Lab notes on a 63-residue minibinder for a globin-sensor domain

The target is a globin-sensor domain-containing protein from Gammaproteobacteria, and the chain shown may be one domain of it.

Target sequence: MSQINFAALCEHGKSCSGFDAEDEQLLIAEGDQLKPHLVNVTEHFYQELQQIPAAAPFLEGRLEALKATHLAWLETVFTGPYDEVFAARMHKVGEVHVQVKLPVEFMSSGILLIKKHLIPILAQVYAGDVELMGKMMKAVNAVTGFCLIIMQESYQSSLLAQELDKFMAITGISRALFNNLASAYKDNDTAA

Starting binder, the first parent sequence: MSEKGKELVEEALELFKKEYTGNEDEAYDWFLDYATNLLTTEYDPEELDEFEEEIFEAYEEAQ

Computed backbone of the complex, before any changes:
């Protein structure tokens, strides 16, 4: 039961990333051309994460599981459709990352490293068609930005909810204040 | 859940059992991360919420 308007989140994420209908149609049309290369993107991504000292401990005892789930996710990024269900799925991924306490900068780094490794692949696969190569680079930049925006919104809201729960538990007084503020801003208590 | 959903949960269990070496306090959260990531390829989040007990039971039975 979502309290989130995923249609609105999807529209907002597309506006903020510049991910438009031409990009969507192109990725859906070209996704099968990219899929054989995605395993290499996942492998290179984790090779780079292993060299980041703050990230490497999160990989201990789970590297192959993370590679498998990352590849499955990455294939969905190039499958579509890119609708409110897609946005809801991306949001859910962000939620579970907060549960395992993944620092938010590694989610951003993950998207950036994926994009870094996709660029040479696009240059290779589309070397014979410079116009299509350019369009594909634009579309990949847009879809990775779209995913980042949704996952970052998810991470921020999930982390904030956890921190507010901790704050209210510690202070006690903040529960009473929080209830008063919620009543004052949502509607009048006398109207309710 | 569907047969496909049960296959994805079993895949998450295999991935978890193969190499998990973290502490016991975080073990289920990591399994749930794997299972959620796989299941989102087939289900929307409302369906995943409905499966939460089944996912937990599959984990507990494998322990």
């Amino acid at each position: 039961m979502s309290q989130i308007n995923f249609a609105a989140l999807c529209e907002h994420g597309k506006s903020c990333s510049g991910f438009d209908a031409e990009d969507e149609q192109l990725l859906i049309a070209e996704g099968d051309q990219l899929k054989p290369h995605l395993v290499n993107v996942t492998e290179h991504f984790y090779q780079e994460l292993q060299q980041i000292p703050a990230a490497a401990p999160f990989l201990e005892g789970r590297l192959e599981a993370l590679k498998a789930t990352h590849l499955a996710w990455l294939e969905t990024v190039f499958t579509g459709p890119y609708d409110e269900v897609f946005a809801a799925r991306m949001h859910k991924v962000g939620e579970v990352h907060v549960q395992v306490k993944l620092p938010v900068e590694f989610m951003s780094s993950g998207i950036l490293l994926i994009k870094k490794h996709l660029i040479p692949i696009l240059a290779q696969v589309y070397a014979g068609d410079v116009e299509l190569m350019g369009k594909m680079m634009k579309a990949v930049n847009a879809v990775t930005g779209f995913c980042l925006i949704i996952m970052q919104e998810s991470y921020q809201s999930s982390l904030l909810a956890q921190e507010l729960d901790k704050f209210m538990a510690i202070t006690g007084i903040s529960r009473a204040l929080f209830n008063n503020l919620a009543s004052a801003y949502k509607d009048n208590d006398t109207a309710a | 859940m569907s047969e496909k959903g049960k296959e994805l949960v079993e895949e998450a269990l295999e991935l978890f059992k193969k190499e998990y070496t973290g502490n016991e306090d975080e073990a289920y959260d990591w399994f749930l991360d794997y299972a959620t990531n796989l299941l989102t390829t087939e289900y929307d989040p409302e369906e995943l919420d409905e499966f939460e007990e089944e996912i937990f039971e599959a984990y507990e039975e494998a322990q």

All structures and binding effects below are computed, not measured, and any of them could be wrong.

Trial 1 makes four mutations in the parent sequence: E to H at position 19, D to A at position 33, N to D at position 37 and E to F at position 42. In the parent, binder E19 on helix 1 lies against target G61, R62, L63 and E64, and its side chain hydrogen-bonds to the target backbone at L63, E64 and A65. On helix 2, D33 rests on target V96, N37 sits against target T69, and E42 makes only slight contact with target R89. The variant ranks far worse in silico, and the parent stays. The model no longer places the binder with confidence, so there are no new contacts to read. Losing the acidic side chain at 19 may contribute, since it holds several hydrogen bonds, but four changes arrive together and none can be singled out.

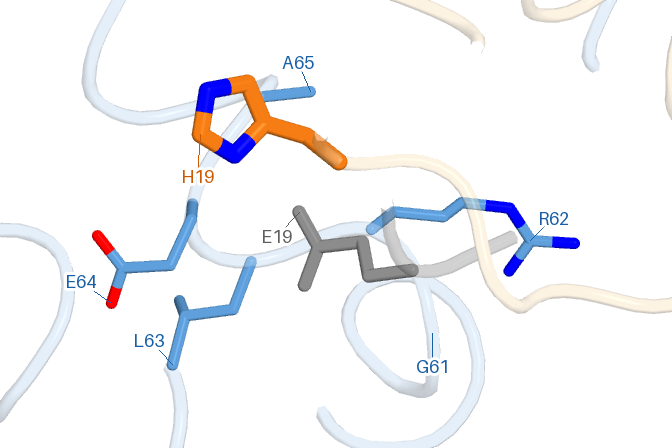
Close-up of E19H with target G61, R62, L63, E64 and A65; the old side chain is gray, the new one orange and the target's residues blue. Each close-up shows one of several predicted models, with close polar atoms joined by dashes; only those that persist from model to model count as bonds in the text.

Trial 2 pairs D to Y at position 29 with T to D at position 40, both on helix 2. Binder D29 only grazes target Q99 and V100. Binder T40 packs against target R89 and K92, and its own backbone hydrogen-bonds to R89. The modelled interaction gets much weaker, and the parent is kept. Again the predicted pose is uncertain. Charge alone would not foretell this, because an acid at 40 would sit near two basic target residues; the cause stays open.

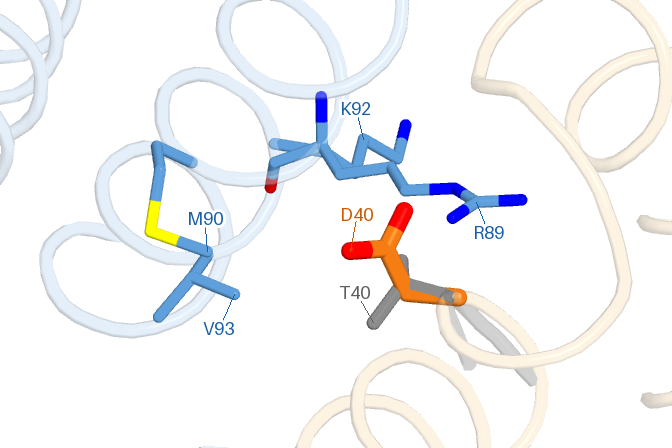
Close-up of T40D, laid onto the earlier design's pose, with target R89, M90, K92 and V93.

Trial 3 keeps T to D at position 40 but combines it with E to D at position 19. The starting contacts are those already described: E19 reaches the target backbone from L63 to A65, and T40 lies by R89 and K92. The predicted effect is strongly negative, so the parent does not change. No reliable pose emerges here either. Aspartate keeps the charge of glutamate but is one carbon shorter, which may leave it short of the same backbone partners; the mutation at 40 could equally be to blame.

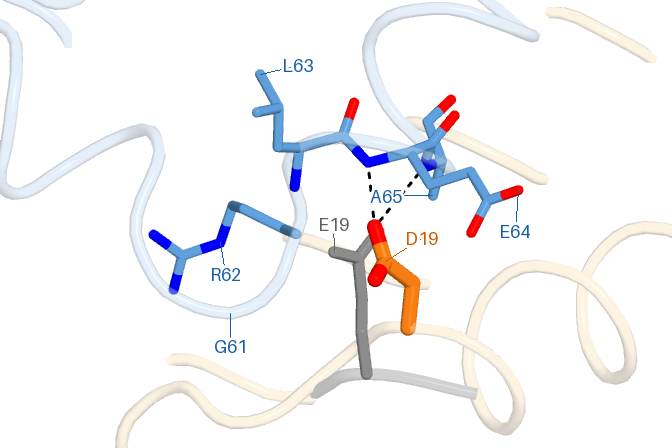
Close-up of E19D with target G61, R62, L63, E64 and A65.

Trial 4 tests D to Y at position 33 together with T to I at position 40, again on helix 2. In the parent, D33 touches only target V96, while T40 has its packing on R89 and K92 and its backbone hydrogen bond to R89. This variant outperforms the parent in silico and becomes the new parent sequence. Y33 now lies against target L66, V96, H97, V100 and L102 and hydrogen-bonds to H97. I40 keeps the backbone hydrogen bond and the contact with R89 but leaves K92, and binder Y20 loses a backbone hydrogen bond with target G61. A likely reason for the gain is that a large aromatic ring suits this mostly nonpolar patch better than a charged acid, although the two mutations are not separated.

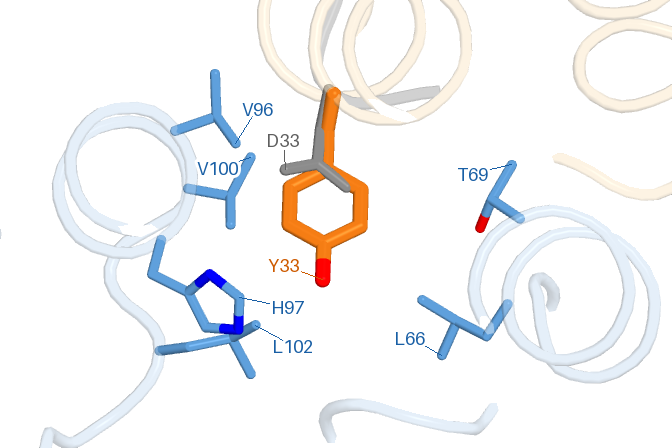
Close-up of D33Y with target L66, T69, V96, H97, V100 and L102.

Trial 5 changes Y to R at position 43, in the loop after helix 2, and D to F at position 49 on helix 3. Binder Y43 hydrogen-bonds to target R89 through its backbone, and D49 forms a salt bridge with target K92. The double mutant underperforms in silico, and the parent from trial 4 stands. R43 packs on target T79 and R89 and hydrogen-bonds to the backbone of G80, but it brings a positive charge close to R89. F49 gives up the salt bridge and moves to target F6, while binder E52 picks up a salt bridge with K92. Like charges at 43 and the lost ion pair at 49 are both plausible costs.

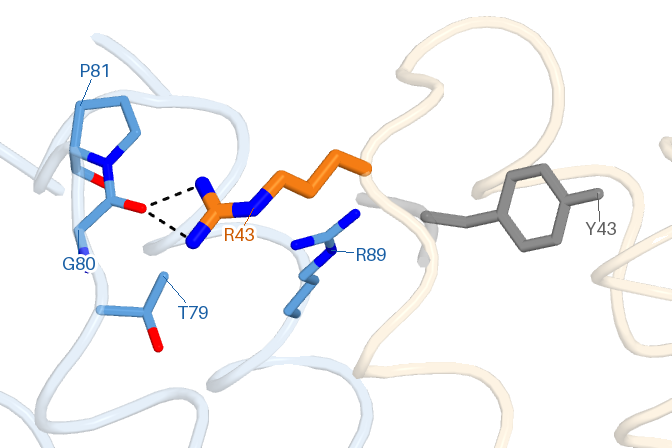
Close-up of Y43R, with the old binder laid onto the new pose, and target T79, G80, P81 and R89.

Trial 6 carries T to Y at position 21, L to A at position 38 and L to F at position 48. Binder T21, in the loop after helix 1, sits against target G61; L38 on helix 2 packs on target T69; L48 on helix 3 has no steady target contact. The variant is expected to reduce affinity greatly, and the parent remains. Its pose is not predicted with confidence. Alanine at 38 offers less nonpolar surface to T69, which may matter, but the share of each mutation is unknown.

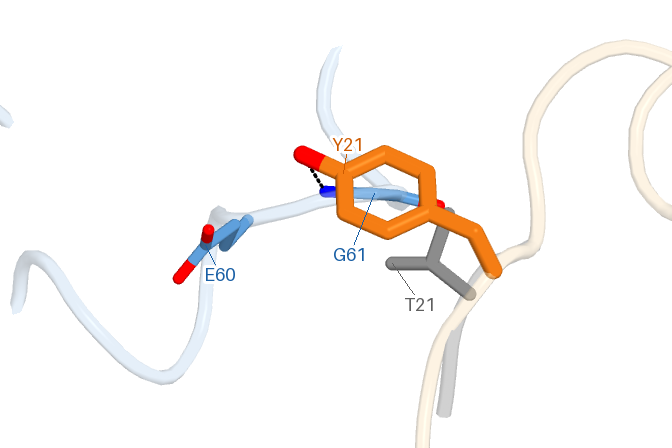
Close-up of T21Y with target E60 and G61.

Trial 7 reverses the charge at position 19, E to K, and changes W to Y at position 30. E19 still hydrogen-bonds to the target backbone at L63, E64 and A65 and lies against G61, R62 and E64. Binder W30, on helix 2, packs on target R62, V100 and L102. The pair ranks far worse, leaving the parent in place, and the model settles on no dependable pose. A lysine at 19 would put a positive charge beside target R62, a probable penalty, though the loss of tryptophan may also count.

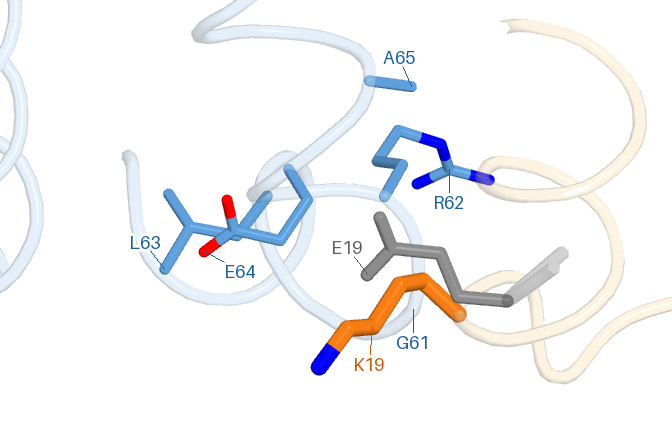
Close-up of E19K, laid onto the earlier design's pose, with target G61, R62, L63, E64 and A65.

Trial 8 combines K to L at position 17 with P to A at position 45. Binder K17, on helix 1, has no steady contact with the target. P45, at the start of helix 3, packs on target A88, R89 and K92. The predicted effect is positive, and the double mutant becomes the parent sequence. L17 still makes no steady contact, A45 keeps A88 and K92 but not R89, and binder I40 gains target W73. These small shifts do not clearly explain the improvement.

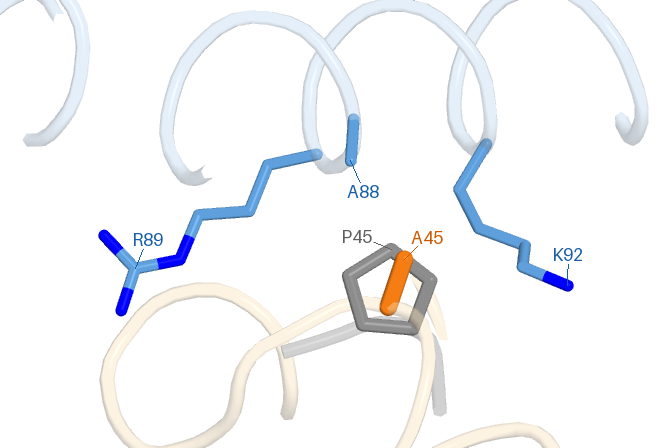
Close-up of P45A with target A88, R89 and K92.

Trial 9 places three mutations on helix 2: L to Y at position 32, T to V at position 36 and N to M at position 37. In the parent, L32 barely reaches target Q99, T36 packs on K92 and V96, and N37 sits against T69. The modelled interaction gets stronger, and the triple mutant is carried forward. Y32 now rests on V96 and Q99, V36 holds the same two neighbors as before, and M37 spreads over T69, W73 and V93. Elsewhere binder E24 gains a salt bridge with target R62, while E19 loses its hydrogen bond to the backbone of A65 and Y43 its backbone bond to R89. More nonpolar surface facing nonpolar target side chains is a reasonable explanation for the set as a whole.

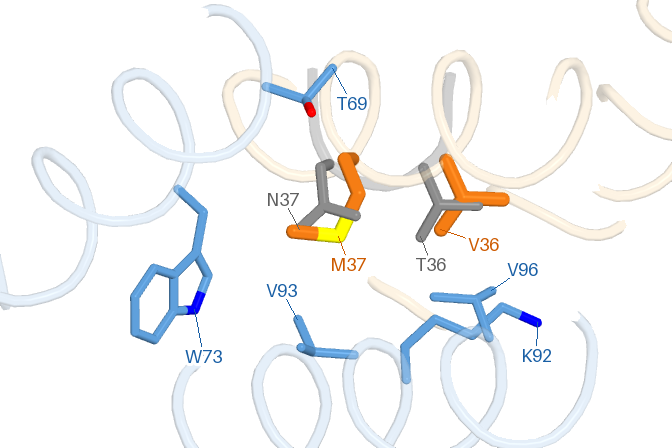
Close-up of N37M and T36V with target T69, W73, K92, V93 and V96.

Trial 10 swaps Y for K at position 32 and D for S at position 44. Binder Y32 packs on target V96 and Q99, and D44, in the loop before helix 3, packs on V85. The prediction is essentially unchanged, so the parent is retained. K32 only brushes Q99, and S44 makes slight contact with V85 and R89. The backbone bond from Y43 to R89 returns, but salt bridges from binder E24 to target R62 and from E26 to K101 disappear. Gains and losses may simply offset each other.

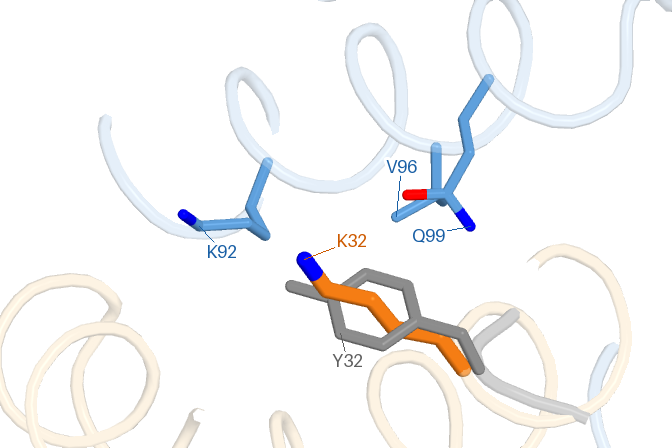
Close-up of Y32K with target K92, V96 and Q99.

Trial 11 brings L to F at position 15, Y to E at position 32, L to M at position 38 and D to N at position 44. Binder L15 on helix 1 packs on target A65 and A68, L38 packs on T69, and Y32 and D44 have the contacts given in trial 10. The variant ranks far worse in silico and is not carried forward. F15 keeps both alanines and adds E64, M38 stays on T69, E32 hydrogen-bonds to Q99 but leaves V96, and N44 barely meets V85 and R89. The salt bridges from E24 and E26 are lost, while D49 regains one with K92. Much of the packing survives, so the contacts do not account for so large a drop.

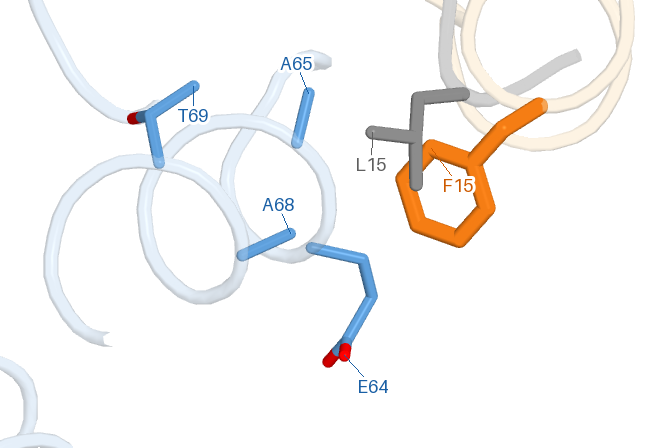
Close-up of L15F with target E64, A65, A68 and T69.

Trial 12 joins E to L at position 19 with Y to V at position 32. E19 hydrogen-bonds here to the target backbone at L63 and E64 and packs on G61, R62 and E64; Y32 still covers V96 and Q99. Predicted affinity falls sharply, and the parent holds. L19 packs on E64 and A65 but makes no hydrogen bonds, and V32 keeps only Q99. Leucine has no polar group in its side chain with which to replace the bonds of glutamate, a likely part of the loss, with V32 as a possible second part.

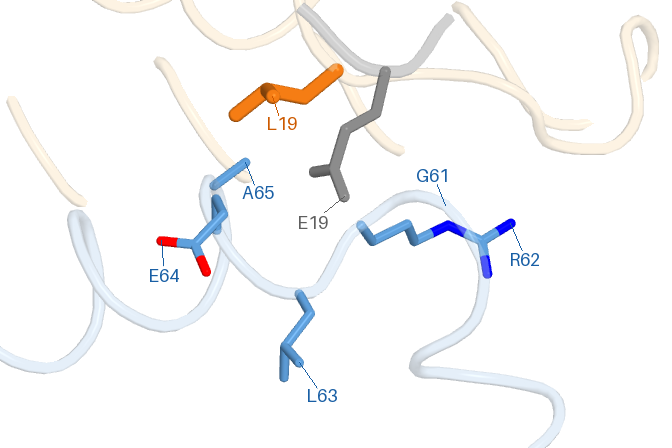
Close-up of E19L with target G61, R62, L63, E64 and A65.

Trial 13 changes E to K at position 24, Y to E at position 33 and Y to L at position 34, all on helix 2. Binder E24 forms a salt bridge with target R62. Y33 packs on V96, H97 and V100 and hydrogen-bonds to H97, and Y34 packs on A65 and T69. The outcome is far worse in the prediction, with no trustworthy pose, and the parent is unchanged. An acid at 33 would face nonpolar V96 and V100, and a lysine at 24 would face R62; either could hurt, and the trial does not tell them apart.

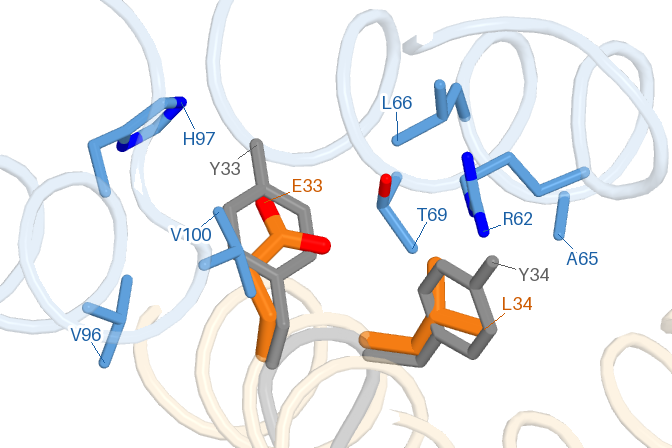
Close-up of Y33E and Y34L with target R62, A65, L66, T69, V96, H97 and V100.

Trial 14 has L to F at position 38, L to I at position 48, A to I at position 58 and Y to F at position 59. L38 packs on target T69 and L48 on K92, while A58 and Y59, on helix 3, have no steady target contact. The variant ranks better and becomes the parent sequence. F38 now covers A68, T69 and A72; I48 leaves K92, and I58 and F59 remain clear of the target. E19 regains its bond to the backbone of A65 and I40 its contact with W73, though E24 loses its salt bridge with R62. The broader aromatic side chain at 38 probably helps, but the helix 3 changes may contribute too.

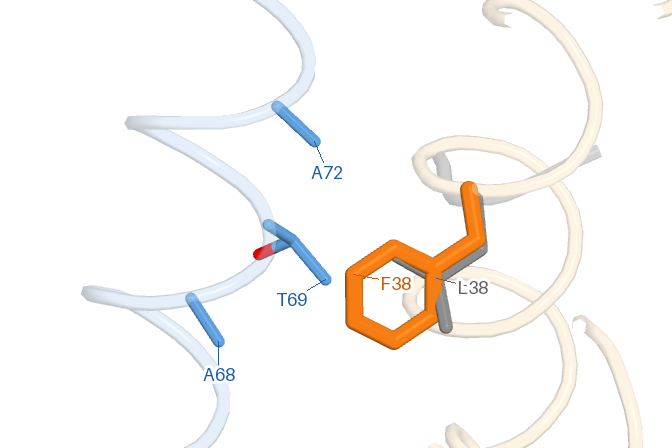
Close-up of L38F with target A68, T69 and A72.

Trial 15 applies T to S at position 21, D to A at position 29, W to Y at position 30 and I to A at position 40. T21 barely touches target E60 and G61. D29 packs on Q99 and hydrogen-bonds to it through its backbone, W30 packs on R62 and V100, and I40 packs on W73 and R89 with a backbone hydrogen bond to R89. In silico the variant falls far behind, so the parent is kept. Y30 retains R62 and V100 and adds a hydrogen bond to the backbone of V100, but A29 only skims Q99 and V100, and A40 only skims T76 and R89. The smaller side chain at 40, with less nonpolar surface, is one likely cause among four mutations.

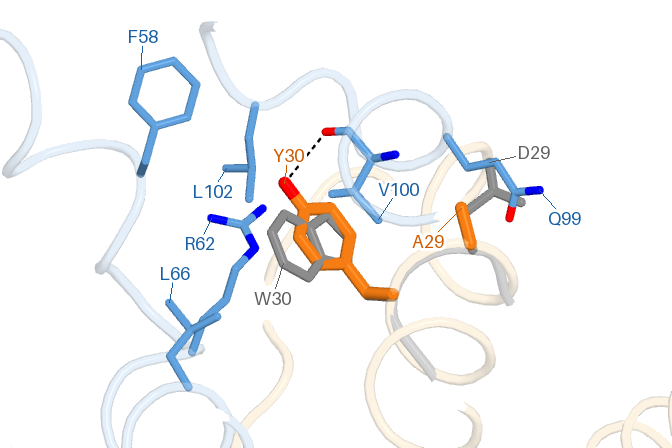
Close-up of W30Y and D29A with target F58, R62, L66, Q99, V100 and L102.

The parent sequence left standing is the one from trial 14, and it is predicted to be far better than the starting binder.

Final binder: MSEKGKELVEEALELFLKEYTGNEDEAYDWFYYYAVMFLITEYDAEEIDEFEEEIFEIFEEAQ

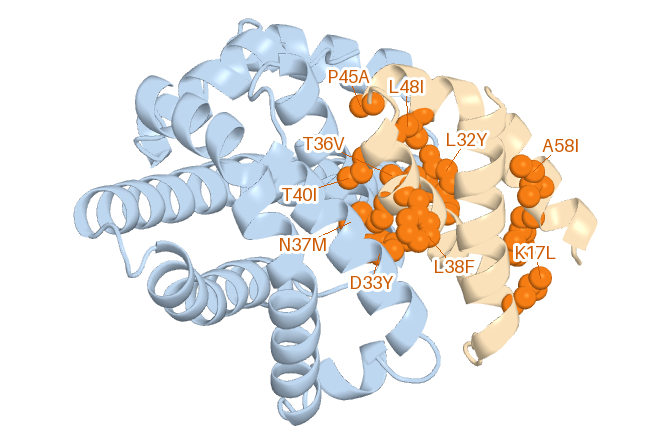
The whole final complex, with the target in pale blue, the binder in pale orange and the side chains that differ from the start shown as orange spheres.

Taken together, the predictions favor a binder whose helix 2 presents a largely nonpolar, partly aromatic face to this target. Y33 suits the patch around L66, V96, H97 and V100, while M37 and F38 cover T69 and its neighbors W73, V93, A68 and A72. V36 and I40 add nonpolar contact near V96 and W73, and the backbone at 40 also bonds to R89. Acids at 33, 37 and 40 and alanines at 33, 38 and 40 appear only in variants that rank far worse, always alongside other mutations. Position 32 is less clear: tyrosine is in the best design, lysine does about as well in its trial, and glutamate and valine come in poor combinations.

On helix 1, glutamate at 19 looks worth keeping for its bonds to the target backbone from L63 to A65. Histidine, aspartate, lysine and leucine there all accompany large predicted losses, though never alone. W30 likewise seems best left in place against R62 and V100, since both trials with tyrosine there fare badly. Near the basic residues R89 and K92, the predictions favor keeping D49 as an acid and avoiding added positive charge at 43, with the caution that those two positions were changed together.